Antibody Fv variants against an HTH crp-type domain-containing protein

The target was an HTH crp-type domain-containing protein from Chloroflexota.

Target sequence: MSTTPGWTFITNHGLVLSYIFHNTKSTAREIANYVGVTERTTHKIISDLESAGYIERRKRGRRNIYRVDPTLPLRHHTKQDILVEEVLEALTTKTIDVVRAATEQQLA

Starting heavy chain (HC) and light chain (LC), each numbered sequentially: VH: QVQLVQSGAEVKKPGASVKVSCKAFGYTFTDYYIHWVRQAPGQGLEWVGWINPKDGDTNYAQKFQGRVTMTRDTSISTAYMELSRLRSDDTAVYYCARTDRFWIEDIIWGQGTMVTVSS VL: DIQMTQSPSSVSASVGDRVTIACRASESIYDYLNWYQQRPGKAPQLLIYAADILQSGVPSRFSGSGSGTDFTLTINSLQPEDFATYYCQQDRKRTWTFGGGTKLEIK

This is the structural model for those sequences.
Amino acid sequence: MSTTPGWTFITNHGLVLSYIFHNTKSTAREIANYVGVTERTTHKIISDLESAGYIERRKRGRRNIYRVDPTLPLRHHTKQDILVEEVLEALTTKTIDVVRAATEQQLA
Amino acid sequence: QVQLVQSGAEVKKPGASVKVSCKAFGYTFTDYYIHWVRQAPGQGLEWVGWINPKDGDTNYAQKFQGRVTMTRDTSISTAYMELSRLRSDDTAVYYCARTDRFWIEDIIWGQGTMVTVSS
Amino acid sequence: DIQMTQSPSSVSASVGDRVTIACRASESIYDYLNWYQQRPGKAPQLLIYAADILQSGVPSRFSGSGSGTDFTLTINSLQPEDFATYYCQQDRKRTWTFGGGTKLEIK
């Protein structure tokens, strides 16, 4: 276990956003497991992203469906000329698939 | 009640331009994207691009880049698609469709506009 | 650009038959895959979005499955009103690509 407590290069908000963009029907538990936070923290992050206009969700049966607007600029005032989709493309499908596969192996 | 009404059929010669209109009714025009999709006779659907009526931002399919211009007039809730340097293979029905910024399932289609390009 | 390959290009079937239509993307589109039905002379109508969610008002005999690059539309127990052309469409990153279409004919 070599995670560095105290800070990460990608915030938990960034990780949640990237995950739900690639996994639109995920549960809060699945998102929490990916990011390494509690379900309560996951719900707060989702609420923050929703309030800022980066995502919306709708219920379909027992699951939420998420949608992400990749065309919005990043929040930081120095990064307003960078789009969310540029960050999401840097956090590639391969990276997300690897993390998801590793999580599934741990649960098995 | 929610609907998109498109302009009437057009007949054009090669080299000309055509401008098709799409007027929105029953909803807040600036809250939804307008996509344009065309369909040549007996052929499949082909995406042309979209416009965001709120700010006029556009995104065009690469095939149409340089020949298509999408605009809107928010005072009359109307979107436009102009295609220039027409050729015979631009003969198609041109549809507008609105979608929510996030939700494809909110899609509503116009009735289509036939554009015929012949000499 | 993301290419969408749809097969078969046409199928002939009888009322009551089960039909399966395939759609393949040139790269992963996750579950950003939608299915449309189009009758002659009419605009397309959305049947299924997010790969497997039925649009409101669509009969349960329609179903979608798949993720990533390979997707299917299944119609169980065909009805006379189901004879139409079907299109898959990707909407990853708010750009659209349609498959070539599958014409479902009565026989």
């Amino acid at each position: 276990m070599s995670t560095t407590p105290g800070w990460t290069f990608i915030t938990n908000h960034g990780l949640v956003l990237s995950y739900i963009f690639h996994n639109t029907k995920s549960t809060a538990r699945e998102i929490a497991n990916y990011v390494g936070v509690t379900e309560r923290t996951t719900h707060k992050i989702i609420s923050d992203l929703e309030s800022a206009g980066y995502i919306e969700r709708r219920k379909r049966g027992r699951r939420n469906i998420y949608r992400v607007d990749p065309t919005l600029p990043l929040r930081h005032h120095t990064k307003q000329d960078i789009l969310v989709e540029e960050v999401l493309e840097a956090l590639t499908t391969k990276t997300i698939d690897v993390v998801r596969a590793a999580t599934e192996q741990q649960l098995a | 009640q929610v609907q998109l009404v498109q302009s009437g059929a057009e007949v054009k010669k090669p080299g000309a331009s055509v401008k098709v209109s799409c007027k929105a009714f029953g909803y807040t025009f600036t809250d939804y994207y307008i996509h344009w999709v065309r369909q040549a006779p007996g052929q499949g659907l082909e995406w042309v691009g979209w416009i965001n009526p709120k700010d006029g931002d556009t995104n065009y399919a690469q095939k149409f880049q340089g020949r298509v211009t999408m605009t809107r007039d928010t005072s009359i809730s109307t979107a436009y698609m102009e295609l220039s340097r027409l050729r015979s293979d631009d003969t198609a029905v041109y549809y507008c469709a609105r979608t929510d910024r996030f939700w494809i399932e909110d899609i509503i289609w116009g009735q289509g506009t036939m554009v015929t390009v012949s000499s | 650009d993301i290419q969408m390959t749809q097969s078969p290009s046409s199928v002939s079937a009888s009322v009551g038959d089960r039909v399966t239509i395939a759609c393949r993307a040139s790269e992963s589109i996750y579950d950003y895959l939608n299915w449309y039905q189009q009758r002659p002379g009419k605009a397309p109508q959305l049947l299924i979005y997010a790969a497997d969610i039925l649009q409101s008002g669509v009969p349960s005999r329609f179903s979608g499955s798949g993720s990533g690059t390979d997707f299917t539309l299944t119609i169980n127990s065909l009805q006379p009103e189901d004879f139409a052309t079907y299109y898959c469409q990707q909407d990853r990153k708010r750009t659209w690509t349609f498959g070539g279409g599958t014409k479902l004919e009565i026989k």

All structures and binding effects described here were predicted by computation, and none was measured.

Trial 1 combined HC F102D with LC Y32I and ranked far worse than the starting design, its parent. In CDR-H3, HC Phe102 had rested against target Ile55, Glu56, Arg67, Val68 and Asp69. In CDR-L1, LC Tyr32 had touched target Phe21 and Thr24 and hydrogen-bonded to the Phe21 backbone. The variant could not be placed reliably on the target. An aspartate between acidic residues was plausibly unfavorable, but losing either ring could also have contributed.

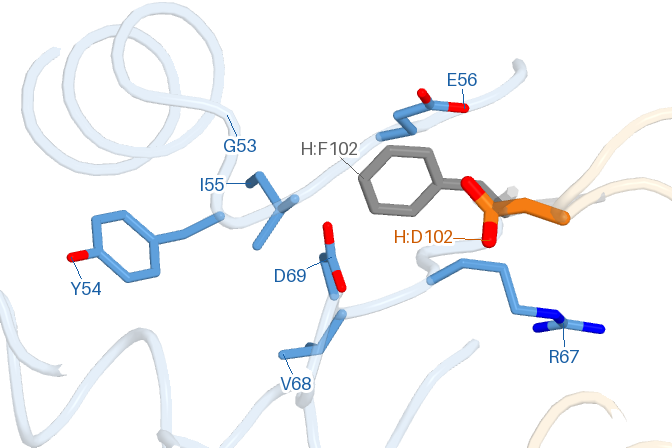
HC F102D near target Ile55, Glu56 and Asp69, with the old side chain gray, the new one orange and target residues blue. Only one of the repeated predictions is pictured each time, with dashes for its possible hydrogen bonds; the text counts only contacts that most of the models share.

Trial 2, HC F102Q with HC W103Q, gave a far poorer predicted binder. HC Trp103 had spread across target Glu56 to Arg58 and Ile65 to Arg67, with a hydrogen bond to Glu56. With glutamines replacing both neighboring rings, no dependable binding mode emerged, which suggested that CDR-H3 needed nonpolar bulk against these strands.

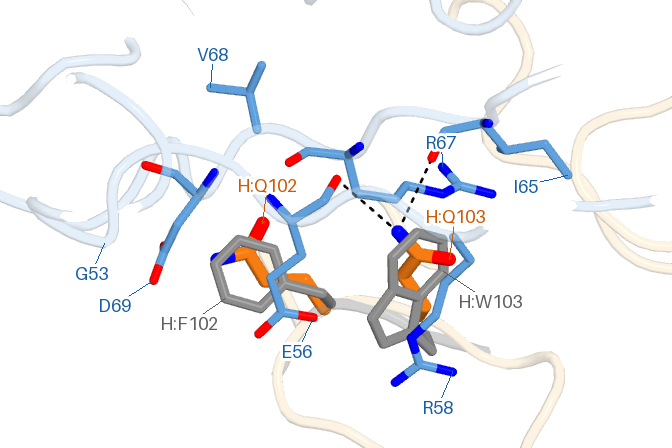
HC F102Q and HC W103Q with target Glu56, Arg58, Ile65, Arg67 and Asp69.

Trial 3 paired HC W103N with LC Y30H and ranked worse. HC Asn103 kept the hydrogen bond to target Glu56, but its packing shrank to Arg58. LC His30 sat against target His22 as the tyrosine had. The lost strand coverage seemed the likelier cause, and gains elsewhere, including a salt bridge from LC Asp31 to target Arg67, did not compensate.

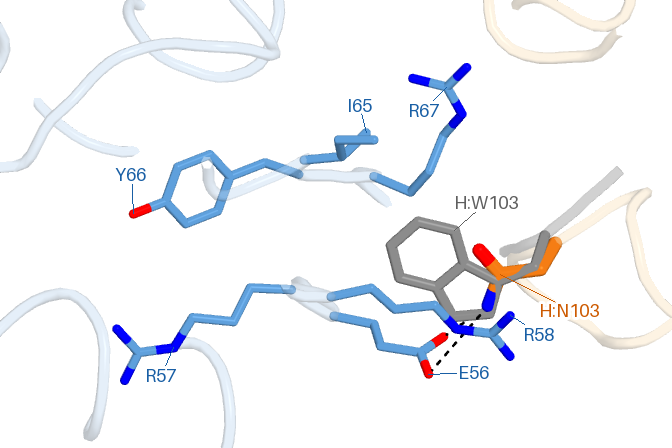
HC W103N beside target Glu56, Arg58, Ile65 and Arg67.

Trial 4 made HC F102L alone, and this better predicted binder became the parent. Leucine retained the packing against target Glu56, Arg67, Val68 and Asp69, though it no longer reached Ile55. HC Arg101 gained a salt bridge to target Glu56, while LC Arg94 lost its hydrogen bond to target Thr71. A ring was evidently unnecessary here, and a smaller hydrophobic side chain may have let the loop settle more comfortably.

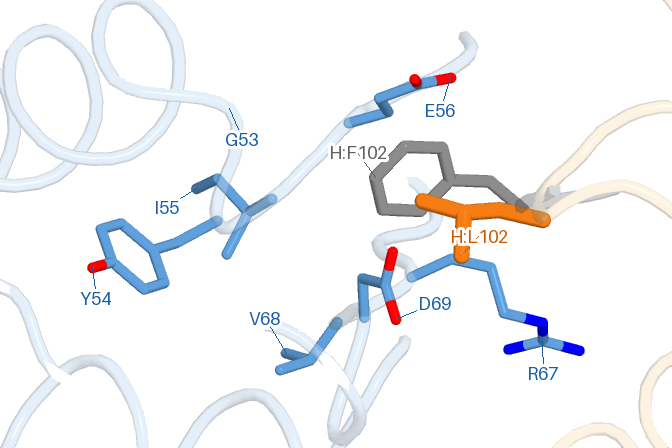
HC F102L among target Ile55, Glu56, Arg67, Val68 and Asp69.

Trial 5 introduced HC W103K and LC R92Y; it ranked better, and both swaps were carried forward. HC Lys103 covered less surface than tryptophan, but hydrogen-bonded to the target Arg57 backbone and, through its own backbone, to target Glu56. In CDR-L3, LC Tyr92 traded the arginine's salt bridge with target Glu89 for packing against Phe21 and Pro70, natural partners for an aromatic ring. HC Leu102 also reached target Ile55 and made a backbone hydrogen bond to Glu56, while HC Glu105 lost its salt bridge to target Arg60. The new packing may have offset the loss of tryptophan, but neither swap was tested alone.

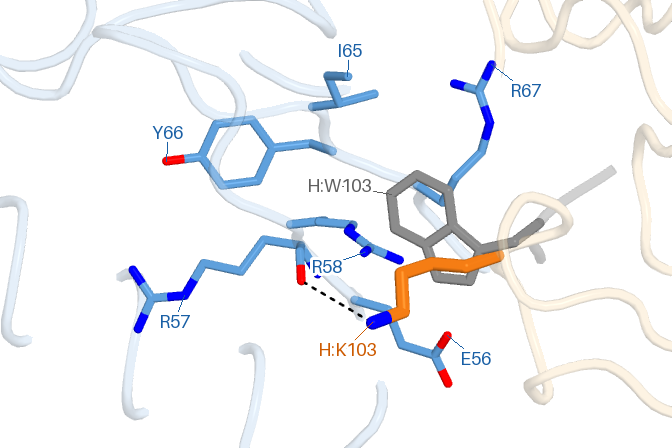
HC W103K beside target Glu56, Arg57 and Arg58.

Trial 6 tried HC L102N with LC D52Y and ranked far worse. The swaps removed the leucine's nonpolar surface and the CDR-L2 salt bridge from LC Asp52 to target Lys25, and the resulting complex was too uncertain to interpret. Asparagine is close to leucine in size, so polarity was a reasonable suspect. It matched the earlier polar swaps at HC 102, although each had a companion swap.

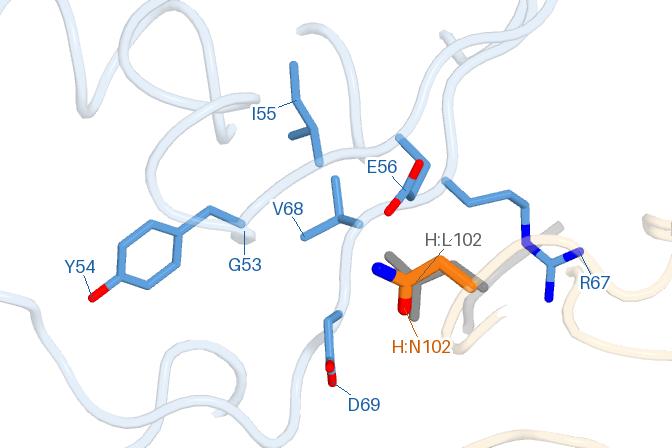
HC L102N among target Ile55, Glu56, Arg67 and Val68.

In trial 7, HC D100L produced a poorer predicted binder. HC Asp100 in CDR-H3 lay near target Glu56, so removing its negative charge might have been expected to relieve repulsion. Leucine, however, only grazed Glu56 and found nothing else to lean on. The contacts did not really explain the decline.

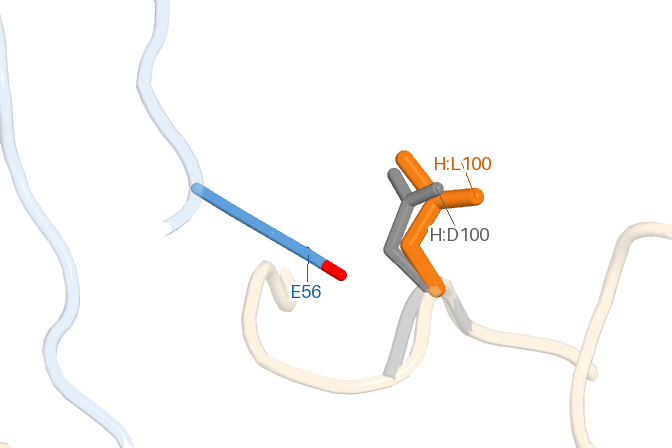
HC D100L and target Glu56.

Trial 8, LC D31L plus LC Y32L, ranked far worse. In the parent, LC Asp31 hydrogen-bonded to target Thr24 and formed salt bridges with Lys25 and Arg67. LC Tyr32 by then lay against target Arg67 and hydrogen-bonded to the Val68 backbone. No trustworthy complex was obtained for the variant. Leucine side chains offer neither charge nor hydrogen bonds, and this part of CDR-L1 probably depended on such polar links.

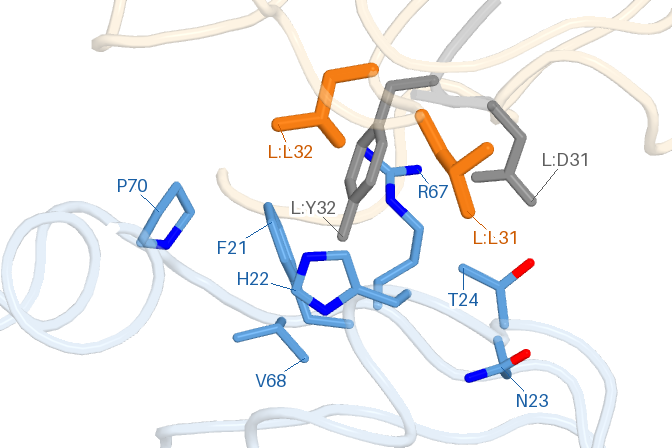
LC D31L and LC Y32L with target Phe21, Thr24, Arg67 and Val68.

Trial 9 tested LC A50E in CDR-L2, which ranked worse. The alanine's backbone had hydrogen-bonded to target Lys25, whereas glutamate formed salt bridges with target Arg58 and Arg67. Meanwhile, HC Leu102 and HC Lys103 lost their backbone hydrogen bonds to target Glu56, and the leucine slipped off target Ile55. The new charge pairs apparently came at the expense of how CDR-H3 sat on the strand.

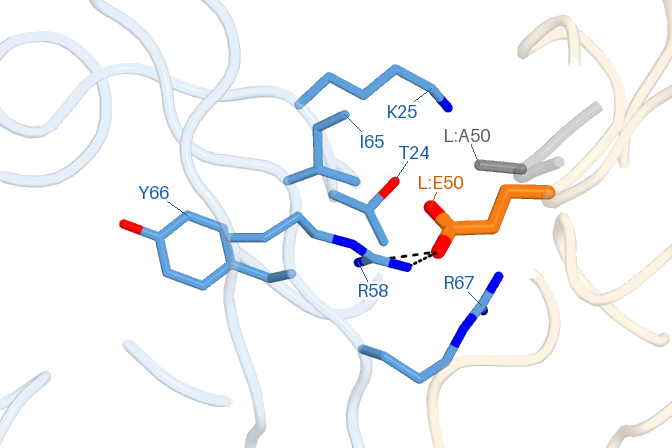
LC A50E near target Lys25, Arg58 and Arg67.

Trial 10 combined HC K103I with LC I53V, giving a better predicted binder and a new parent. HC Ile103 kept the backbone hydrogen bond to target Glu56 and extended its packing to Arg57, Arg58 and Arg67. HC Asp100 gained a salt bridge to target Arg58, and the HC Arg101 backbone bonded to target Glu56. LC Val53 touched target Lys25 and Ile65 just as isoleucine had. The contacts pointed to the HC swap, perhaps because a branched hydrocarbon suited the arginines' aliphatic stems, but its effect was not isolated.

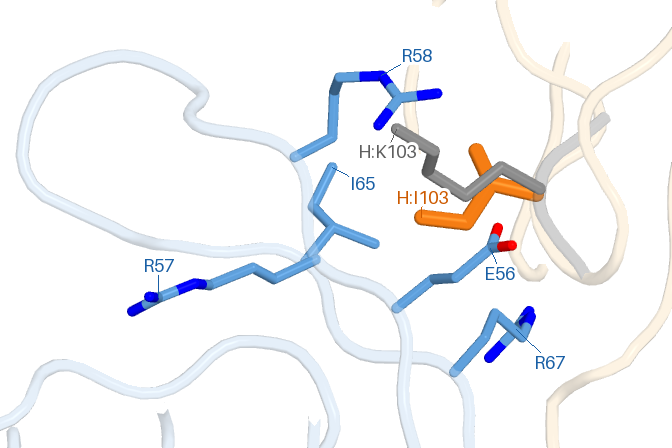
HC K103I beside target Glu56, Arg57, Arg58 and Arg67.

With LC Y30R and LC Y92L, trial 11 ranked worse. Both tyrosines had leaned on target Phe21. LC Arg30 kept that contact and added packing and a hydrogen bond with target His22, but LC Leu92 scarcely reached Phe21 and lost target Pro70. Neighboring LC Lys93 also came away from target Thr71. The thinner CDR-L3 contact seemed the more likely cost.

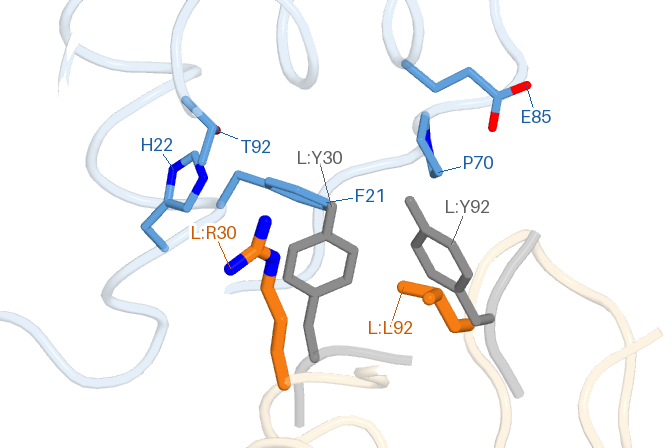
LC Y30R and LC Y92L with target Phe21, His22 and Pro70.

Trial 12, HC I103F, ranked about the same, so isoleucine stayed. The ring reached farther, onto target Ile65 and Tyr66, but the backbone hydrogen bonds from HC 101 and HC 103 to target Glu56 disappeared. Broader packing and lost hydrogen bonding may have roughly cancelled.

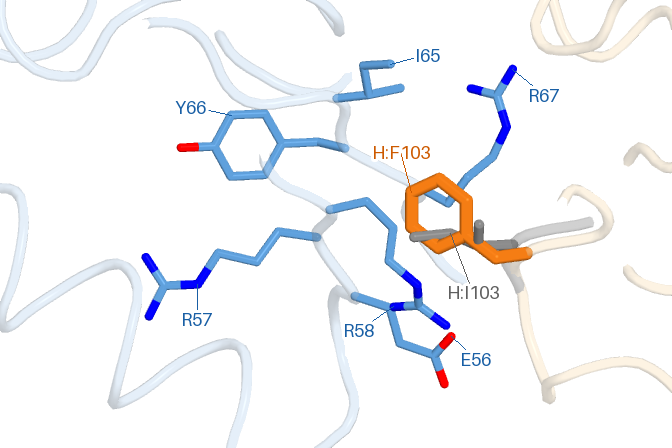
HC I103F beside target Glu56, Arg58, Ile65 and Tyr66.

Trial 13 brought in LC A50Q and LC V53Y and ranked about level with the parent, which was retained. LC Gln50 hydrogen-bonded to target Thr24 and lay against Arg67. LC Tyr53 left target Ile65 and bonded to Thr24 and the Lys25 backbone. Because LC Asp31 lost its own hold on target Thr24, the swaps seemed mostly to redistribute contacts.

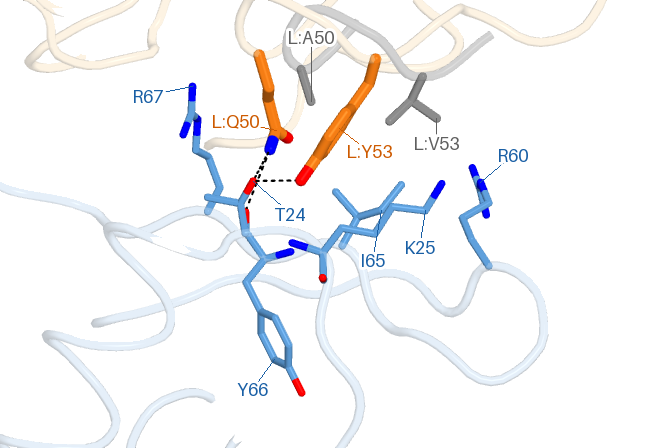
LC A50Q and LC V53Y near target Thr24, Lys25, Ile65 and Arg67.

In trial 14, LC Y32E yielded a poorer predicted binder. Glutamate stayed against target Arg67 and formed a salt bridge with it, but gave up the tyrosine's packing with target Phe21 and its hydrogen bond to the Val68 backbone. LC Lys93 and LC Arg94 also lost packing against target Glu85 and Asp69, respectively. A complementary charge apparently could not replace a ring tipped with a hydroxyl.

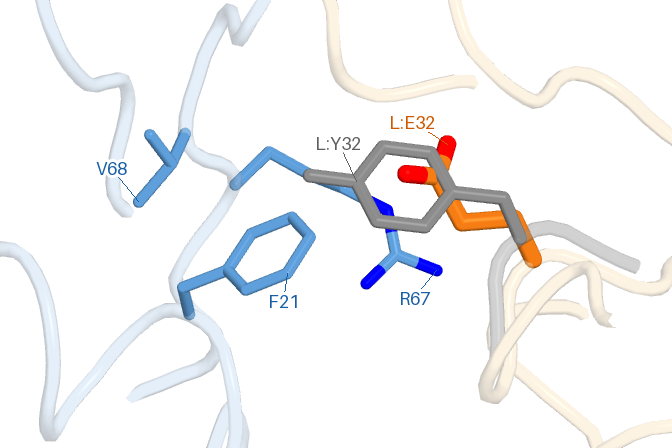
LC Y32E with target Phe21, Arg67 and Val68.

Trial 15 made the framework swap LC Y49F, which left the ranking essentially unchanged and was not kept. Phenylalanine preserved the packing against target Ile65 while dropping the hydrogen bond to target Arg60, suggesting that this hydroxyl contributed little.

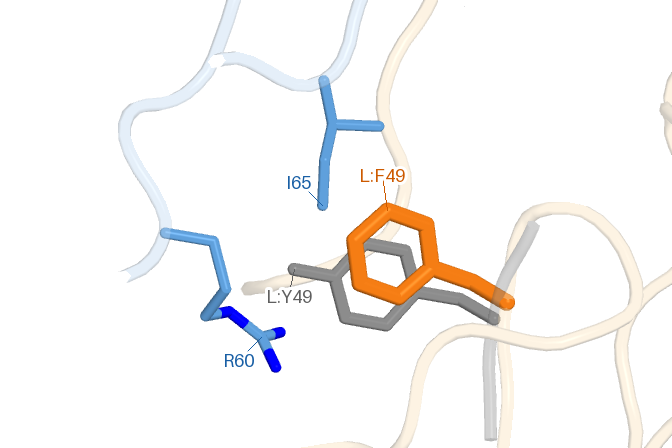
LC Y49F with target Arg60 and Ile65.

Trial 16 paired HC I103H with LC Y49V and ranked worse. HC His103 made only glancing contact with target Glu56 and Arg67, losing the isoleucine's packing and backbone hydrogen bond. LC Val49 reached neither target Arg60 nor Ile65 and merely brushed Arg67. Both sites loosened, so either swap could have been responsible.

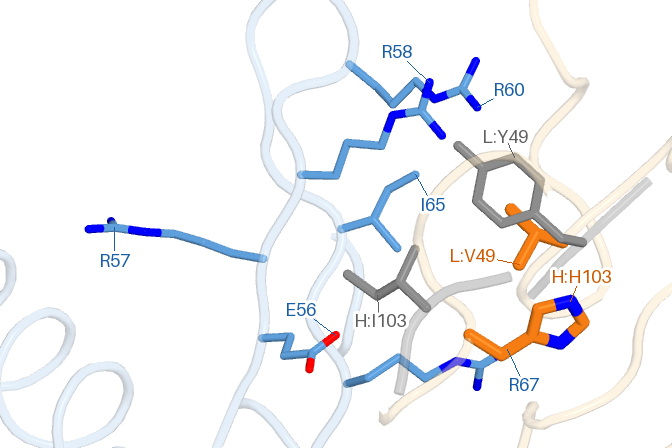
HC I103H and LC Y49V near target Glu56, Arg60, Ile65 and Arg67.

The best design overall came from trial 10 and was a far better predicted binder than the start. It carried HC F102L, HC W103I (by way of lysine), LC I53V and LC R92Y.

Final sequence: VH: QVQLVQSGAEVKKPGASVKVSCKAFGYTFTDYYIHWVRQAPGQGLEWVGWINPKDGDTNYAQKFQGRVTMTRDTSISTAYMELSRLRSDDTAVYYCARTDRLIIEDIIWGQGTMVTVSS VL: DIQMTQSPSSVSASVGDRVTIACRASESIYDYLNWYQQRPGKAPQLLIYAADVLQSGVPSRFSGSGSGTDFTLTINSLQPEDFATYYCQQDYKRTWTFGGGTKLEIK

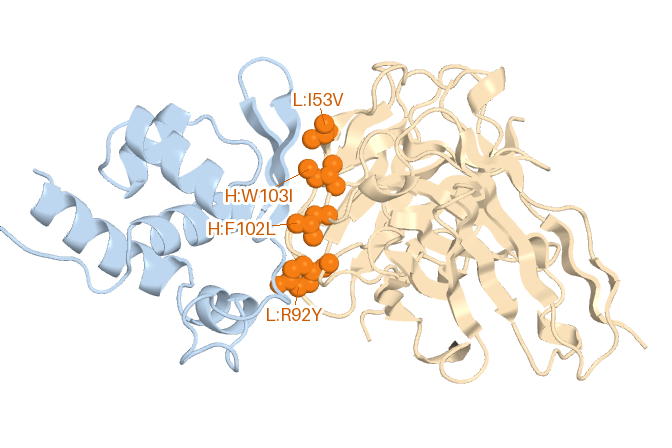
The whole final complex, with the target pale blue, the binder pale orange and side chains that differ from the start as orange spheres.

Taken together, the predictions favored a CDR-H3 that laid hydrophobic side chains across the target strands around Ile55 to Arg58 and Arg67 while its backbone hydrogen-bonded to Glu56. Leucine was preferred at HC 102, and isoleucine or phenylalanine served at HC 103, where lysine was also accommodated. Tyrosines at LC 32 and LC 92 suited the patch around target Phe21, Val68 and Pro70, and either tyrosine or phenylalanine served at LC 49 against target Ile65.

Around that core, the best model kept complementary charges, though most were not tested singly: LC Asp31 and LC Asp52 facing target Lys25, HC Asp100 and HC Glu105 facing target Arg58, and HC Arg101 and LC Arg94 facing target Asp69. Single swaps argued against glutamate at LC 32 or LC 50 and leucine at HC 100. Paired swaps argued, less directly, against polar residues at HC 102, asparagine, glutamine or histidine at HC 103, and aliphatic replacements at LC 31, LC 32 or LC 92. Above all, the predictions favored preserving the central packing and backbone hydrogen bonds over adding a salt bridge that displaced them.